# Mutating a nanobody against a DUF2087 protein

Our target was a DUF2087 domain-containing protein from Fundicoccus ignavus, and the sequence we used may be just one domain of it.

Target sequence: MKRIERYFKEGKLTVFPRKEKNKLDVLQYFVQLIESKGEGPFTEKEINAIISDVYGDYSTIRRALVDYGYLLRDDYGAAYRLNDAMAKTEE

The binder was a nanobody of 115 residues.

Starting design: EVQLVESGGGLVQAGESLRLSCAASGSLEDFNSLGWYRQPPGKQREGVAAILSFGNTDYAESVKGRFAISKANAKNTVYLQMNSLRPEDTAVYYCKVRVGLRSYWGQGTQVTVSS

In silico complex, binder last:
């Protein structure tokens, strides 16, 4: 978590890292932000607005969230939902 | 695997305060996010408050200035201080944490605010 602080200034992402490990850490921050708004579903416009408060190239972030499986898109209306697999207590 | 247990709910009158607690079975520092959610009667579960990666907080507009989220890492516990409660705050309140793609929810605690 602390290693991504250098990519942020005053809550804004200044650069989207190219190295996968750093990229995934940044993406998890956006997951946290979307999650804080509710369970969804979200429209594409809503997702874009949430992301754009932190980083102007919201389409790059949104596509990465989908590609890495953090965000799921509905076939019918481009409705978005976090990939939120409920975990059972360890058996 | 993470177990979460909420406590502190109850019946109160409008204008009163409650403090909810969420005890976690693991270290809070291992979680990607910590948050409180609520499900009002007959409505979808909605976000209330969250602690994000940099220690910054995010609140629903309806609770800003009245609710405060906090944590005590030494006790593995997340708190929600709810002040100036209103009848519309009536809901089951859930604690949630995230580790990667996995979310863990508590069982919920009922908060009822009478006028």
């Amino acid at each position: 978590m602390k290693r991504i602080e250098r990519y942020f200034k005053e809550g804004k992402l200044t650069v989207f890292p190219r190295k996968e490990k750093n990229k995934l850490d940044v993406l998890q921050y956006f997951v946290q932000l979307i999650e804080s708004k509710g369970e969804g579903p979200f429209t594409e416009k809503e997702i874009n607005a949430i992301i754009s408060d932190v980083y102007g190239d919201y389409s790059t972030i949104r596509r990465a969230l989908v590609d890495y499986g953090y965000l799921l898109r509905d076939d019918y209306g481009a409705a978005y939902r976090l990939n939120d697999a409920m975990a059972k207590t360890e058996e | 695997e993470v177990q979460l247990v909420e406590s502190g709910g109850g019946l109160v009158q409008a204008g009163e305060s409650l403090r909810l607690s969420c005890a976690a079975s693991g270290s809070l520092e291992d979680f990607n996010s910590l948050g409180w959610y609520r499900q009002p009667p007959g409505k979808q579960r909605e976000g209330v408050a969250a602690i994000l990666s940099f220690g910054n907080t995010d609140y629903a507009e309806s609770v800003k200035g009245r609710f405060a989220i906090s944590k005590a890492n030494a006790k593995n516990t997340v708190y929600l201080q709810m002040n100036s409660l209103r009848p519309e705050d009536t809901a089951v309140y859930y604690c949630k944490v995230r580790v990667g793609l996995r979310s863990y929810w508590g069982q919920g605690t009922q908060v009822t605010v009478s006028s």

Both chains are numbered sequentially, without an antibody numbering scheme. All structures were computed, as was every judgment that binding rose, fell or held steady.

The site ran along the target's helical residues Y29, Q32, E35, S36 and K37. It also took in I4, E5 and F8 near the N terminus, and D84, M86 and A87 near the C terminus. All three CDRs reached it, along with part of the framework. Each mutant was built on, and compared with, the best design so far, which I'll call the working design.

## F54M+R98K+S103D

By the model's reckoning, F54M+R98K+S103D was a weaker binder than the working design. The binder's F54 had lain against the target's I4, E5, F8 and Y29, its R98 had formed salt bridges with E35 and D84, and its S103 had hydrogen-bonded to D84. The mutant had no reliable pose, and we couldn't single out one mutation as the cause.

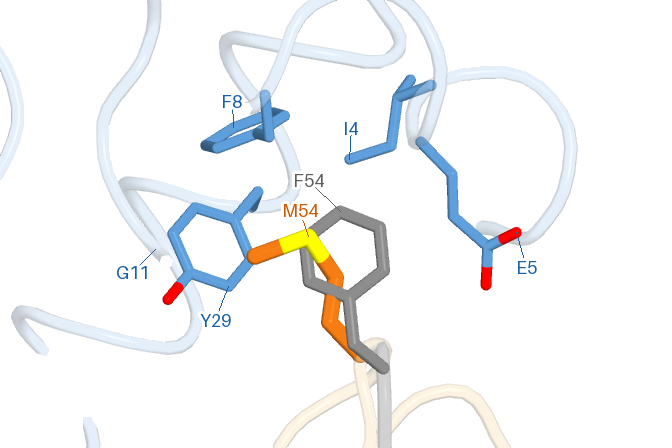
F54M near the target's I4, E5, F8 and Y29, with the old side chain gray, the new one orange and target residues blue. These views use one predicted model apiece and draw its polar contacts as dashes; only those that persist from model to model count as bonds in the text.

## G55D

For G55D, predicted affinity stayed about level. Neither glycine nor aspartate at this CDR2 position kept any lasting contact with the target, so the added charge presumably had little to act on. We kept glycine.

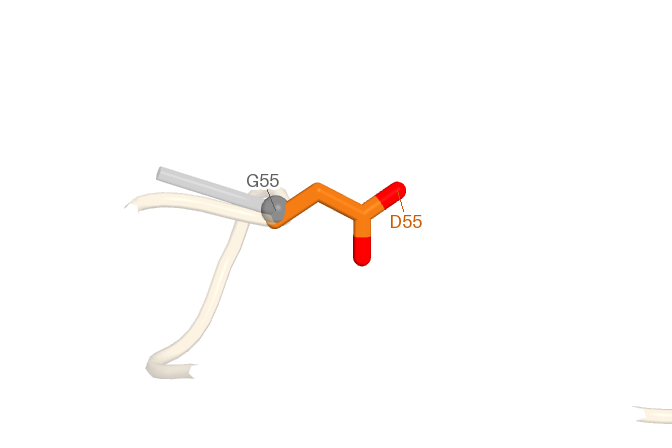
G55D, with no target residue near enough to draw.

## R98L

The computed verdict on R98L was impaired binding. In CDR3, the arginine had rested against the target's V31 and E35 while pairing with the acidic E35 and D84. Leucine offers bulk without charge, probably a poor match for those acids, and the mutant could not be placed with confidence.

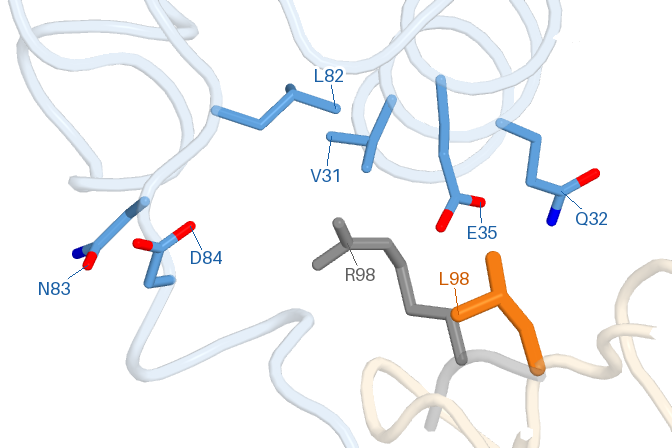
R98L beside the target's V31, E35 and D84.

## R98K

Now consider R98K. Relative to the working design, predicted affinity was lowered, and again no dependable pose emerged. Lysine kept the positive charge, so charge alone seemed insufficient. Arginine's longer reach and broad guanidinium group may have been needed to engage the target's E35 and D84 together.

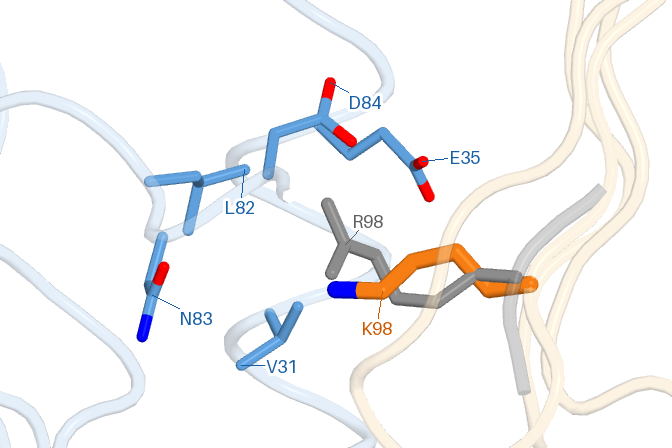
R98K laid onto the earlier pose, near the target's V31, E35 and D84.

## R98A

The model rated R98A a weaker binder, with an uncertain pose. Alanine removed both the charge and most of the side chain that had lain against the target's V31 and E35. Together with leucine and lysine, that suggested a need for arginine itself.

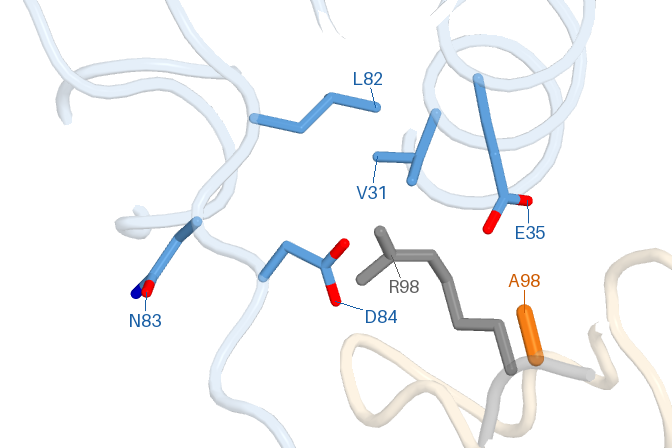
R98A laid onto the earlier pose, near the target's V31, E35 and D84.

## D58T+L101R+S103A

With D58T+L101R+S103A, predicted affinity was roughly flat. In CDR2, D58 had hydrogen-bonded to the target's S36 and formed a salt bridge with K37, whereas threonine only grazed L33 and S36. In CDR3, position 101 left the target's Y70, and position 103 lost its bonds to D84 and A87. Either these contacts mattered little or the effects offset each other. We carried none of the mutations forward.

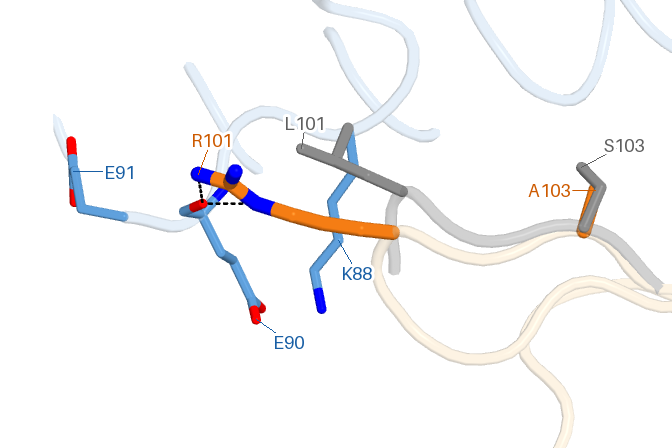
L101R and S103A near the target's K88, E90 and E91, with the old binder laid onto the new pose.

## S33R+L101I

The prediction for S33R+L101I was an impaired binder. In CDR1, S33 had touched the target's Q32 and hydrogen-bonded to E35, while the binder's L101 had leaned on Y70. Arginine might look like a natural partner for E35, but with no trustworthy pose we couldn't tell what either mutation did.

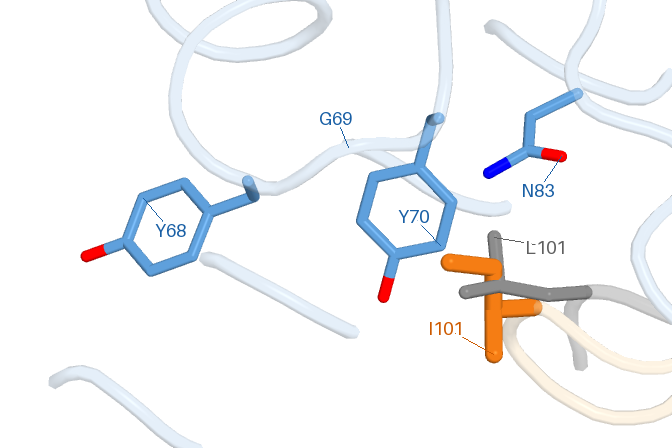
L101I near the target's Y68, G69, Y70 and N83.

## S33T+S53D+K96E

Take S33T+S53D+K96E. Its expected affinity fell below the working design's, and its pose was unresolved. The binder's S33 had hydrogen-bonded to the target's E35, S53 had done so to Q32, and K96 had paired with E35 and D84. Reversing that lysine's charge beside acids could well have caused repulsion, although K96E was never tested alone.

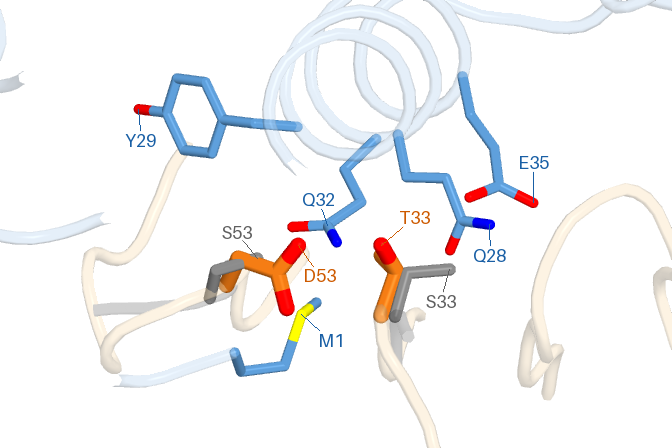
S53D and S33T laid onto the earlier pose, near the target's Y29, Q32 and E35.

## N56F

As modelled, N56F was about as good a binder as the working design. This CDR2 position traded a hydrogen bond to the target's Y29 for packing against Y29 and G11, perhaps an even exchange. Elsewhere, the binder's L101 gained contact with M86 and its S103 lost the bond to D84. Asparagine stayed.

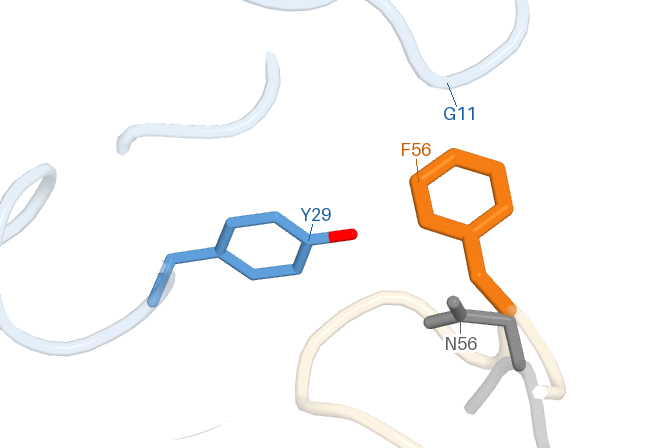
N56F beside the target's G11 and Y29.

## S33H

For S33H, the affinity prediction hardly moved. Serine had touched the target's Q32 and hydrogen-bonded to E35, and histidine instead lay against E35 and S36. There was apparently room for a larger side chain, but we kept serine.

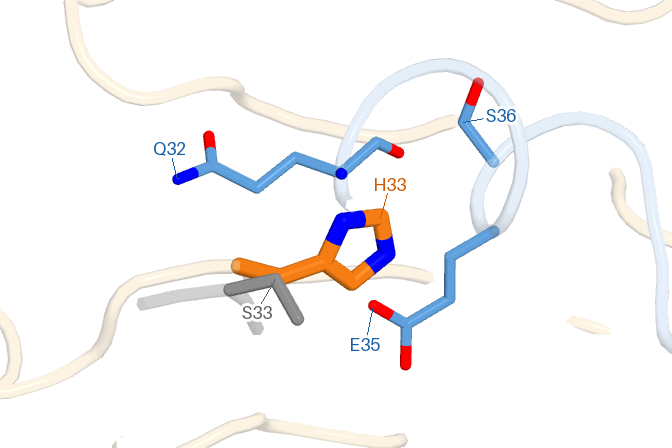
S33H beside the target's Q32, E35 and S36.

## L52H

The model's verdict on L52H was weaker binding. This CDR2 leucine had nestled against the target's Y29 and Q32, and the mutant had no convincing pose. A polar, rigid imidazole was probably a poor replacement for a hydrocarbon side chain against the tyrosine.

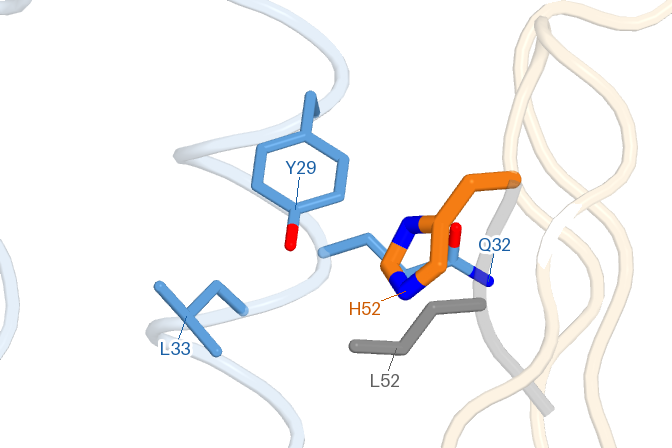
L52H near the target's Y29, Q32 and L33.

## N32D

Consider N32D, in CDR1. It raised predicted affinity and became the working design. Asparagine had touched the target's M1 and hydrogen-bonded to Q28 and, through the backbone, to Q32. Aspartate merely brushed Q32, so the contacts didn't explain the gain. An acid may have suited the target's basic N-terminal stretch.

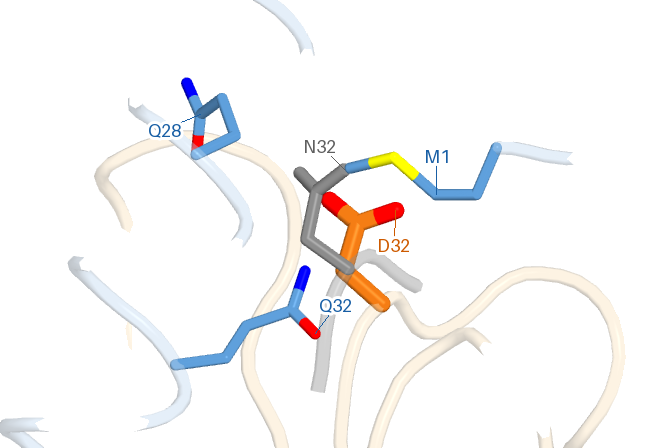
N32D near the target's M1, Q28 and Q32.

## F54L

By the model's estimate, F54L was a far stronger binder, and we carried it forward. Leucine met the same target residues as phenylalanine had, namely I4, E5, F8 and Y29, while the binder's L101 gained contact with Q28. The contacts alone hardly explained so large a gain. Perhaps a smaller, branched side chain fitted this mostly hydrophobic patch more comfortably than a flat ring.

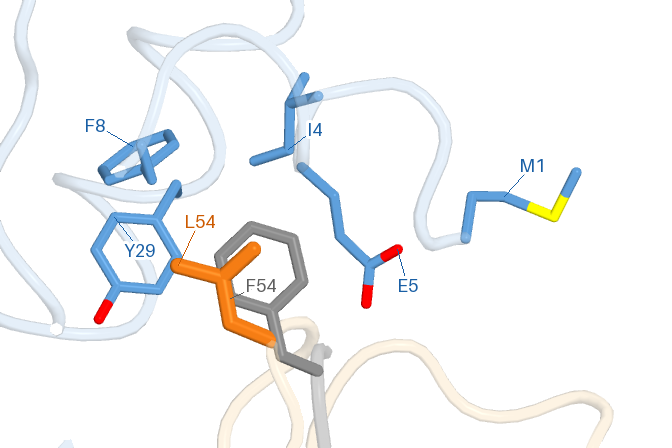
F54L against the target's I4, E5, F8 and Y29.

## D58T+L101R

With D58T+L101R, predicted affinity went up, and both mutations joined the working design. Threonine kept the hydrogen bond to the target's S36 but gave up the salt bridge with K37. Arginine stayed against Y70 and exchanged leucine's other packing for hydrogen bonds to the backbone of Y68 and A85. The binder's K96 also regained its pairing with D84, though R102 and S103 lost contacts.

We couldn't divide the credit between the mutations. They had made no clear difference earlier, alongside S103A and before N32D and F54L, so context seemed to matter.

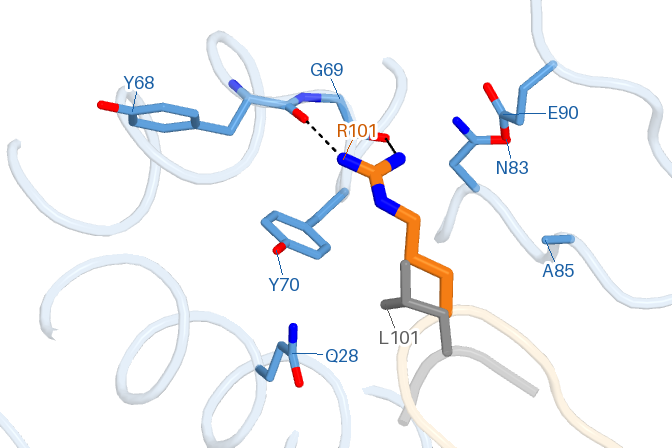
L101R near the target's Y68, Y70 and A85.

## N56L

The computed verdict on N56L was severely impaired binding. Asparagine's hydrogen bond to the target's Y29 disappeared, and leucine scarcely reached the ring. The binder's K96 lost D84 and its R101 lost Y68, although G47 gained a backbone bond to K37. Phenylalanine had been tolerated here in an earlier design, so the position may have needed a real grip on Y29, whether by hydrogen bonding or by packing.

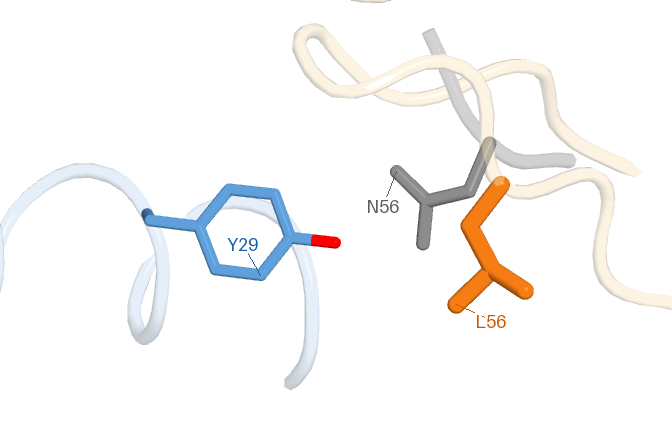
N56L beside the target's Y29.

## L54G

Now take L54G. Relative to the working design, predicted affinity dropped sharply. Leucine had covered the target's I4, E5, F8 and Y29, while glycine made only glancing contact with E5. The binder's K96 and R98 lost contacts too, although R101 picked up M86. Leaving the hydrophobic patch bare probably loosened the wider interface.

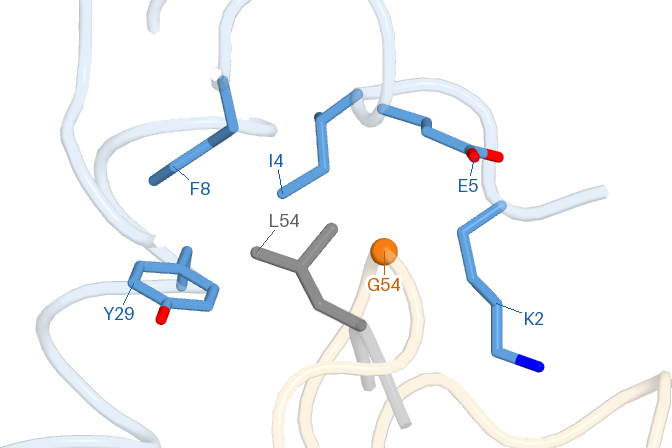
L54G near the target's I4, E5, F8 and Y29.

## T58L

In the model, T58L bound about as well as the working design. Threonine's hydrogen bond to the target's S36 gave way to a faint touch on L33 and S36, which suggested that the bond contributed little. We kept threonine.

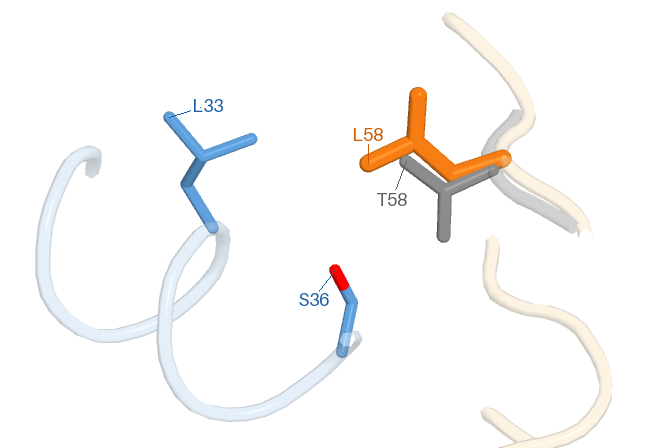
T58L near the target's L33 and S36.

## L54K

For L54K, predicted affinity went steeply down. Yet lysine still lay against the target's I4, E5, F8 and Y29, and even added a salt bridge with E5. Placing a charge among mostly nonpolar groups probably cost more in lost hydration than the salt bridge repaid.

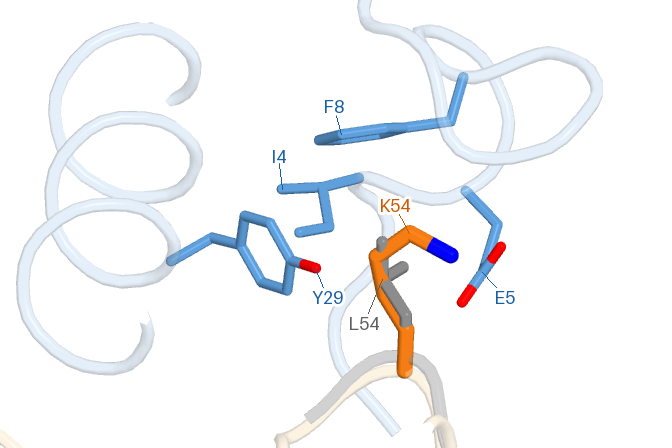
L54K against the target's I4, E5, F8 and Y29.

## S33L+S53P+T58N

The prediction for S33L+S53P+T58N was an improved binder, and it became the working design. The binder's position 33 moved from the target's Q32 onto E35 and S36. Proline at 53 gave up serine's hydrogen bonds to Q32 and its contact with M1, settling against K2, Y29 and Q32. Asparagine at 58 preserved the bond to S36.

The pose shifted as well. The binder's Y37 came against S36 and its G47 formed a backbone bond with K37, while K96 lost D84. Proline may have stiffened CDR2 and leucine added useful packing, but neither was tested alone.

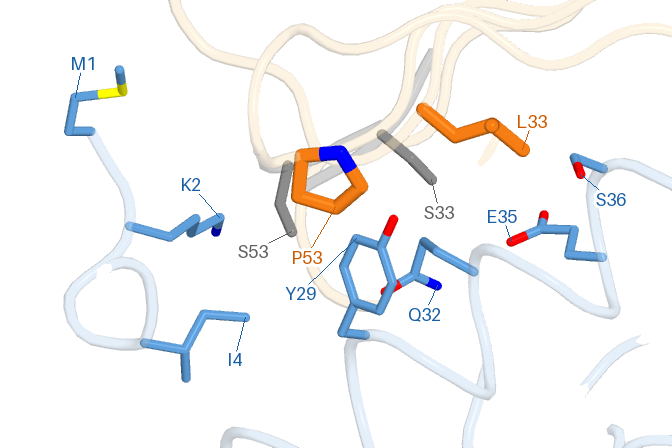
S53P and S33L near the target's K2, Y29, Q32, E35 and S36.

## The assembled design

That mutant was the best overall, predicted to bind far better than the starting design and with a confidently modelled interface. It differed from the start by N32D+S33L+S53P+F54L+D58N+L101R.

Final design: EVQLVESGGGLVQAGESLRLSCAASGSLEDFDLLGWYRQPPGKQREGVAAILPLGNTNYAESVKGRFAISKANAKNTVYLQMNSLRPEDTAVYYCKVRVGRRSYWGQGTQVTVSS

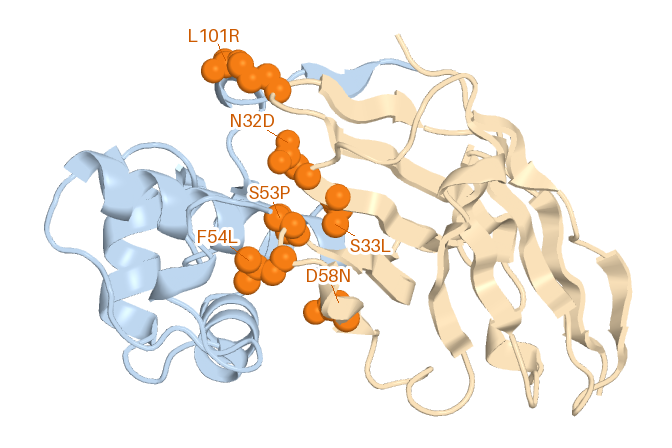
The whole final complex, with the target pale blue, the binder pale orange and side chains that differ from the start as orange spheres.

## What this target wants

The predictions favored a compact hydrophobic side chain at binder position 54, covering the target's I4, E5, F8 and Y29. Leucine did far better there than phenylalanine, glycine or lysine. Around the target's Y29, they also favored leucine over histidine at binder position 52, and a side chain at 56 that engaged the ring, as asparagine did.

Opposite the target's E35, they favored arginine at binder position 98, with K96 also pairing there in the final model. Aspartate was preferred at binder position 32, where it ultimately formed a salt bridge with the target's K2. The binder's L33, P53, N58 and R101 were supported only in combinations, and positions 55 and 58 looked tolerant.

The final model also drew on the framework, with the binder's R45 paired to the target's E39, and on backbone hydrogen bonds from R101, S103 and W105 to the target's K88 and E90, in a strand.

The predictions argued against replacing the binder's R98, even with lysine, against leucine at 56 and, less directly, against an acid at 96. They also argued strongly against leaving the hydrophobic patch bare or putting a lysine into it, even with a salt bridge on offer.